The starting design was an antibody Fv that sat across a strand, a short loop and two helical stretches of its target, a RelE/ParE family toxin from a Methanosarcinales type II toxin-antitoxin system. All structures and effects on binding described here were computed by a prediction model, not measured in a laboratory.

Target: MSFDVLVLPELFDRIPSELKQHIKSAIKELNDPFPGSGGNKKEIKGAGKVSYRLRVGNFRIFYNVDKDEKKVYVFDILTAEQAHKKYGRL

Starting design: VH: QVQLVQSGAEVKKPGASVKVSCKASGYTFTDYNMEWVRQAPRQGLEWMGEIWVDFDLTRLNQKFKDRVTMTRDTSTSTVYMELSSLRSEDTAVYYCARLEGSKGFDYWGQGTLVTVSS VL: DIVMTQTPLSLSVTPGQPASISCRSSQSLLSSSGKSKLYWYLHKPGQPPQLLIYEVSKRASGVPDRFSGSGSGTDFTLKISRVEAEDVGVYYCMQLVNYVYTFGGGTKVEIK

Binder residues are marked VH or VL, unmarked residues belong to the target, and numbering runs sequentially along each chain. In CDR-H2, VH W52 lay against V7, P9, F12 and K24, while VH D54 formed a salt bridge with K24. VH F55 and VH L57 rested on the helix bearing K24 and K28, and VH R59 reached L6 and the backbone of V7. VH L99 in CDR-H3 touched P9, and the framework residue VH Q62 met K71. VL K37 paired with E10, and VL Y99 in CDR-L3 covered L6, V7, L8 and Y73 while hydrogen bonding to the V74 backbone.

Trial 1, VH D54E + VH L99G, was predicted to weaken binding. The longer acid may have fitted K24 less well, and glycine removed the side chain that touched P9. The variant could not be placed reliably, so neither explanation could be checked. The starting design remained the running best.

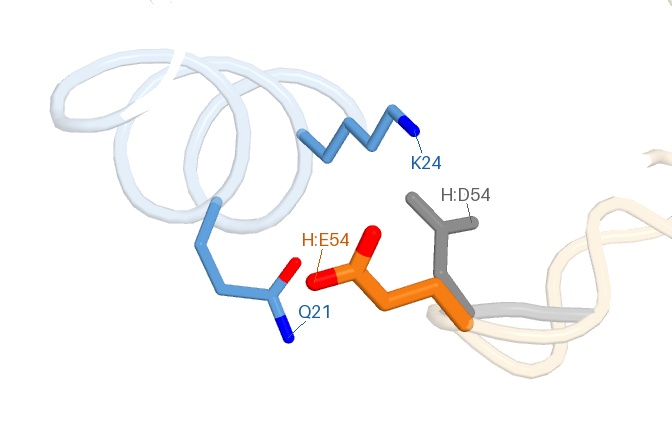
VH D54E near Q21 and K24, overlaid on the earlier pose, with the old side chain gray, the new one orange and target residues blue. Throughout, dashed lines are the polar contacts of just the one model drawn; the text follows the consensus of the predictions, so the two can differ.

In trial 2, VH F55I + VL N98S was expected to enhance affinity greatly, and it became the running best. Isoleucine kept the phenylalanine's packing against K24 and K28, gave up S25 and gained a backbone hydrogen bond to K28. Lysine's long hydrocarbon stem can suit such nonpolar partners. VL position 98 only grazed L8, before and after.

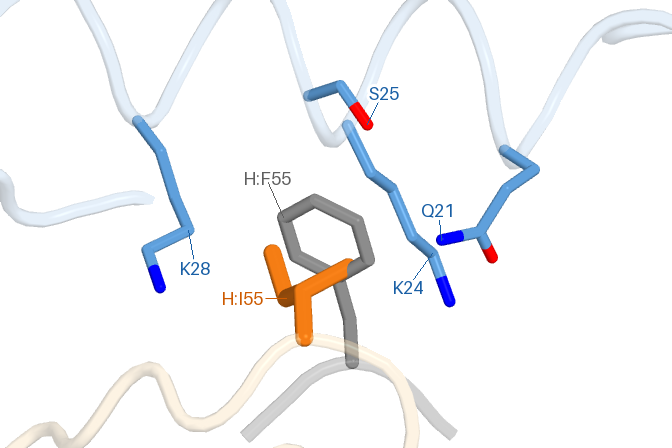
VH F55I beside Q21, K24, S25 and K28.

Trial 3, VH I55F, was predicted to be neutral, so the running best kept isoleucine. The restored ring regained S25 and retained the backbone bond to K28, while hydrogen bonds appeared from VH D54 to Q21 and from VL S32 to E10. Because this variant differed from the start only by VL N98S, the serine appeared responsible for the earlier gain, although its contacts did not show why.

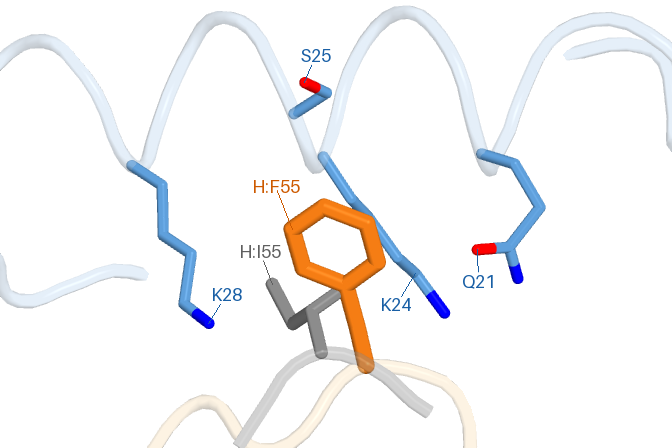
VH I55F beside Q21, K24, S25 and K28.

The changes in trial 4, VH G101T + VL K58N, were predicted to be beneficial, and both were carried forward. Where glycine had made no stable contact, threonine in CDR-H3 lay against P9 and E10 and hydrogen bonded to D13, plausibly using its methyl and hydroxyl groups on this mixed surface. VL position 58 made no lasting contact in either form. Threonine was thus the likelier contributor, but it was not tested alone.

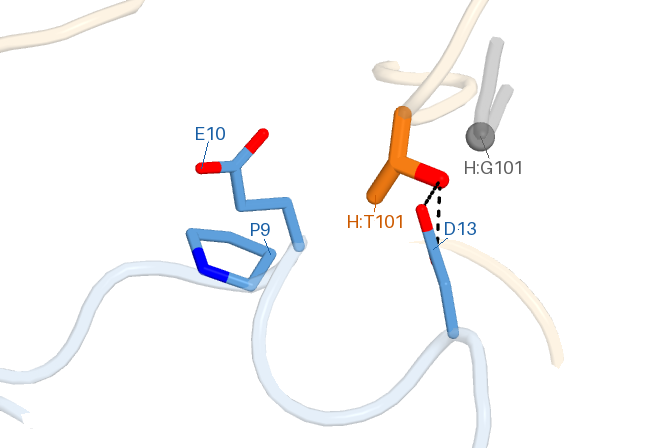
VH G101T with P9, E10 and D13.

Trial 5 introduced VH T101K + VL Y99R and was predicted to be severely damaging. It replaced both the threonine bonded to D13 and the tyrosine spread over L6, V7, L8 and Y73, and no dependable pose emerged. A charged arginine probably suited that largely nonpolar patch poorly, and lysine may have been too long for the threonine's place.

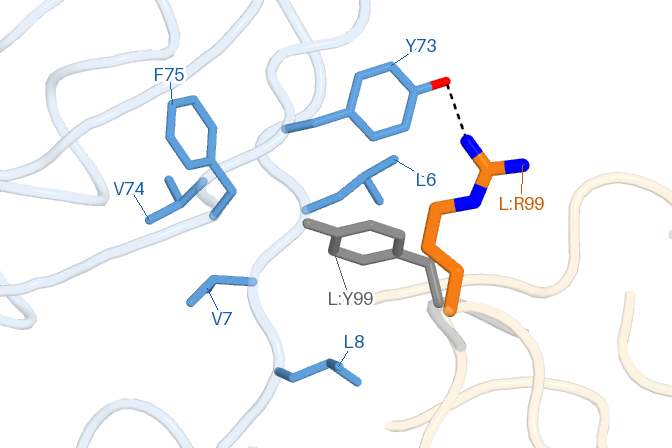
VL Y99R with L6 to L8 and Y73 to F75.

A large reduction in affinity was expected from trial 6, VL S98V + VL Y99A. The serine had only brushed L8, whereas the tyrosine had supplied broad packing and a hydrogen bond to V74. Cutting that ring back to a methyl group seemed the more probable cause, though the new contacts were too uncertain to read.

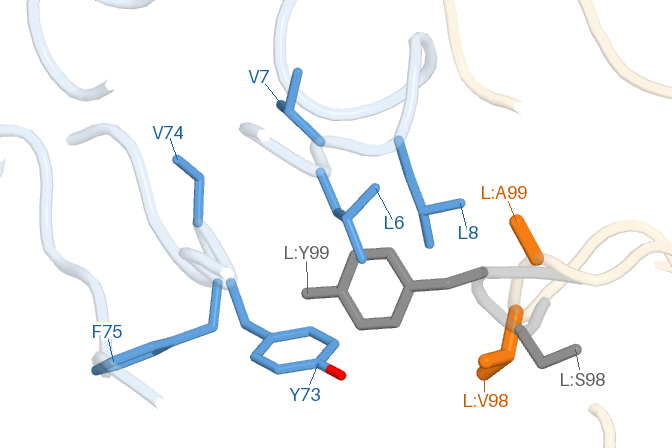
VL S98V + VL Y99A overlaid on the earlier pose, near L6 to L8 and Y73 to F75.

Trial 7, VH W52V + VH I55W, was predicted to weaken binding sharply. In the running best, VH W52 spanned V7, L8, P9, F12 and K24, and valine held none of these. The new tryptophan at VH position 55 reached F12, K24, I27 and K28 but lacked the backbone bond to K28. Extra aromatic surface along the helix apparently could not replace the ring at its original site.

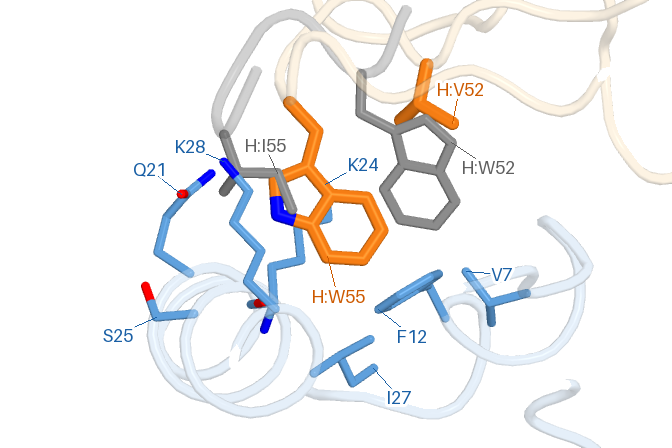
VH W52V + VH I55W among V7, F12, K24, I27 and K28.

For trial 8, VL S31G + VL Y99P, the prediction was strongly deleterious. Glycine lost the serine's hydrogen bond to E10, although neighboring VL S32 formed new ones to that residue. Proline kept just a glancing contact with Y73, forfeiting the tyrosine's packing and its bond to V74. With E10 still engaged, the missing tyrosine looked like the greater cost, and proline may also have distorted the loop.

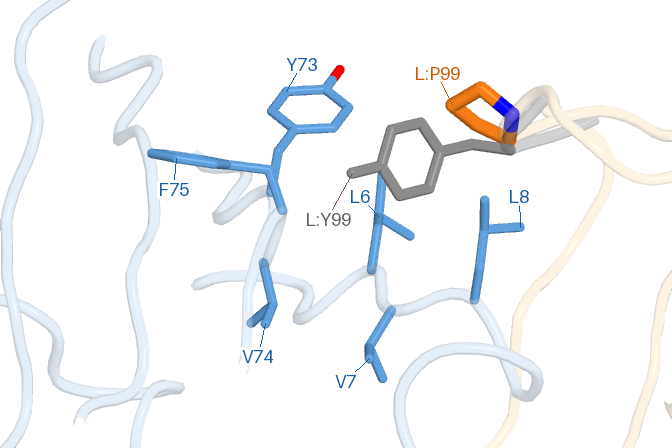
VL Y99P facing L6 to L8 and Y73 to F75.

Trial 9 combined VH I55Q + VH T101N and was expected to reduce affinity substantially. Glutamine preserved the K24 contact and the backbone bond to K28 and added S25, but asparagine merely skimmed D13 and K20 in place of the threonine's packing and hydrogen bond. VH W52 also lost L8 and P9, and VH L99 lost P9. New contacts, including VH W52 with I27 and VH N33 with K24, suggested an unhelpful shift away from P9 toward the K24 helix.

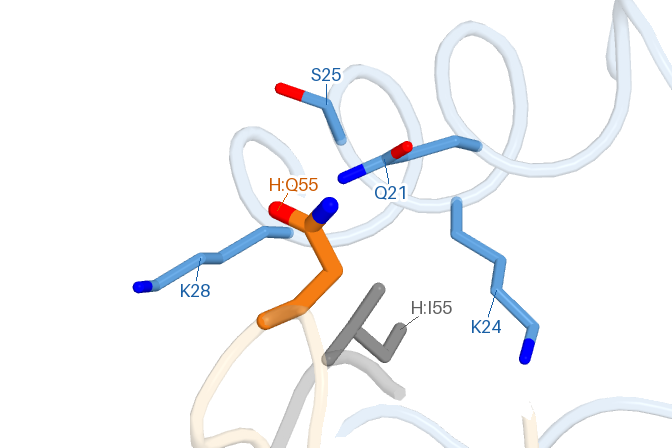
VH I55Q next to Q21, K24, S25 and K28.

The single change in trial 10, VH L99V, was predicted to be highly damaging. Valine, one carbon shorter and branched nearer the backbone, no longer reached P9. VH W52 lost L8 and P9 as well, and VH R59 lost L6, while VL Y99 picked up packing with V74 and VL Y101 with P9. The leucine's modest contact therefore seemed to help seat the neighboring heavy-chain residues.

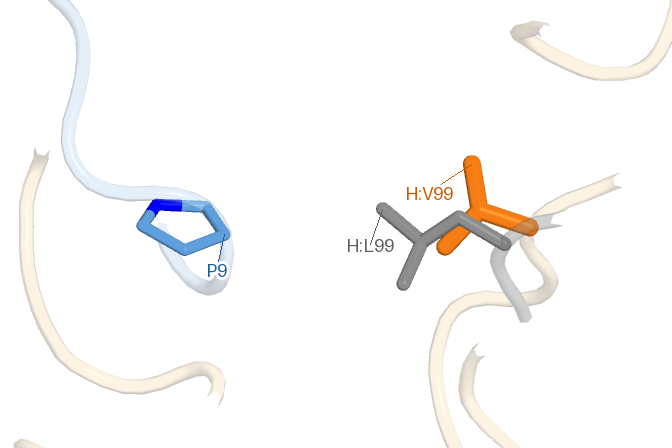
VH L99V and target residue P9.

In trial 11, VL S32L + VL Y101N was predicted to be tolerated, with no clear gain, and neither change was kept. Leucine extended the serine's faint contacts with E10 and L11 to F75, D76 and K86, without settling firmly on any. Asparagine dropped the tyrosine's light touch on L8 and P9. Both positions appeared peripheral.

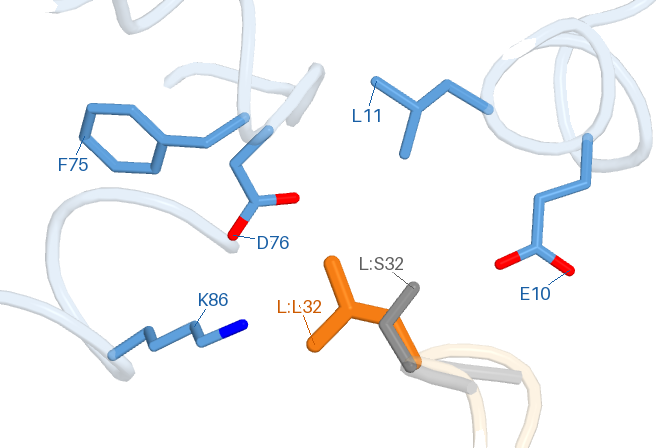
VL S32L near E10, L11, F75, D76 and K86.

Trial 12, VL S31E + VL Y99R, was expected to reduce affinity drastically. Glutamate put a negative charge where serine had hydrogen bonded to the acidic E10, and arginine again displaced the tyrosine from its nonpolar patch. Repulsion and lost packing could both have contributed, but the complex was not modelled with confidence.

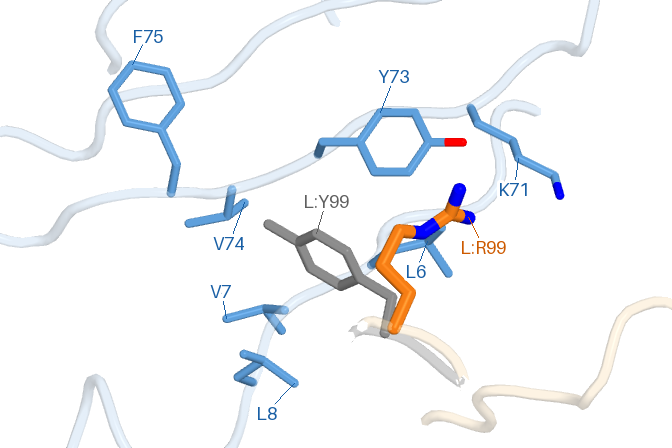
VL Y99R overlaid on the earlier pose, with L6 to L8, K71 and Y73 to F75.

With VH W52M + VL Y99S, trial 13 was predicted to weaken binding greatly. Methionine retained only F12 from the tryptophan's broad footprint, serine scarcely reached L8 and lost the bond to V74, and VH T101 came away from E10. A flexible chain and a small polar group seemed poor substitutes for two wide rings, though their separate costs were unknown.

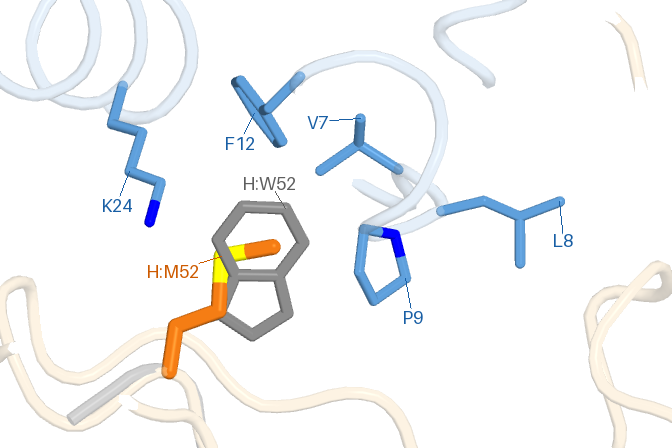
VH W52M with V7, L8, P9, F12 and K24.

Trial 14, VH I55K, was predicted to be highly deleterious. Isoleucine had rested against K24 with its backbone bonded to K28, whereas the lysine variant had no trustworthy placement. Repulsion from those two target lysines was a reasonable inference, consistent with uncharged isoleucine and phenylalanine both being accepted here.

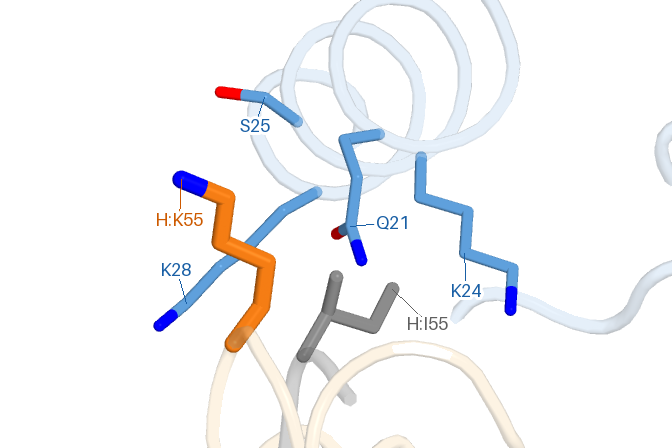
VH I55K alongside Q21, K24, S25 and K28.

Trial 15, VL S31N, was predicted to strengthen binding and became the running best. Serine in CDR-L1 had offered E10 a hydrogen bond, and asparagine kept such a bond while also packing against that residue. The somewhat larger, uncharged amide probably fitted the glutamate more closely.

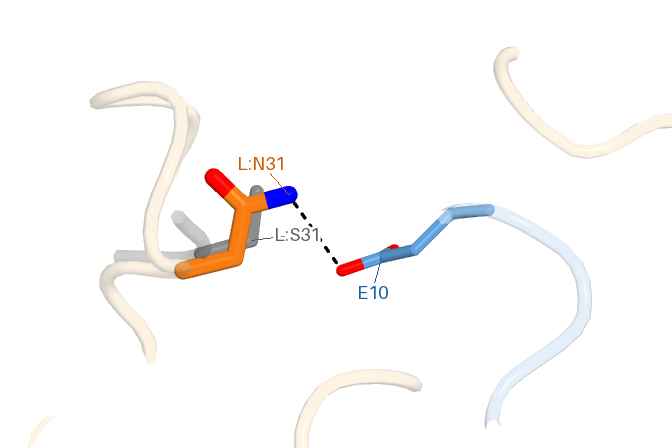
VL S31N and target residue E10.

The best design overall carried VH F55I + VH G101T + VL S31N + VL K58N + VL N98S. It was predicted to bind far better than the start, and its interface was modelled with confidence.

Final design: VH: QVQLVQSGAEVKKPGASVKVSCKASGYTFTDYNMEWVRQAPRQGLEWMGEIWVDIDLTRLNQKFKDRVTMTRDTSTSTVYMELSSLRSEDTAVYYCARLETSKGFDYWGQGTLVTVSS VL: DIVMTQTPLSLSVTPGQPASISCRSSQSLLNSSGKSKLYWYLHKPGQPPQLLIYEVSNRASGVPDRFSGSGSGTDFTLKISRVEAEDVGVYYCMQLVSYVYTFGGGTKVEIK

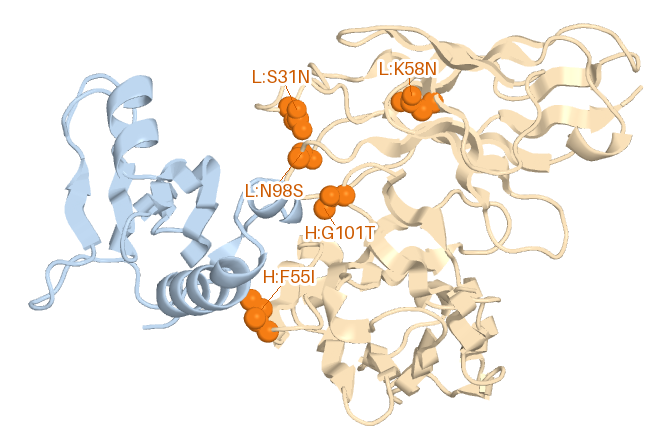
The whole final complex, with the target pale blue, the binder pale orange and side chains that differ from the start as orange spheres.

Taken together, the predictions favored large aromatic side chains on the target's nonpolar stretch from L6 to P9: VH W52, which also reached F12 and K24, and VL Y99, which also engaged Y73 and the V74 backbone. Every variant lacking either fared far worse, although each carried a second change. At P9 they favored the reach of leucine at VH position 99, and beside K24 and K28 a nonpolar isoleucine or phenylalanine at VH position 55. Serine was preferred to asparagine at VL position 98, for reasons the contacts left open.

Around this core, the favored design met charged target residues with compact hydrogen bonding groups or opposite charges. VL N31 and VL K37 engaged E10, VH T101 bonded to D13, VH D54 paired with K24, and the framework contributed VH K65 at D4 and VH Q62 at K71. The predictions argued most directly against lysine at VH position 55 and against shortening VH L99. On the evidence of paired changes, they also discouraged replacing either central aromatic, exchanging VH T101 for lysine or asparagine, and placing an acid next to E10.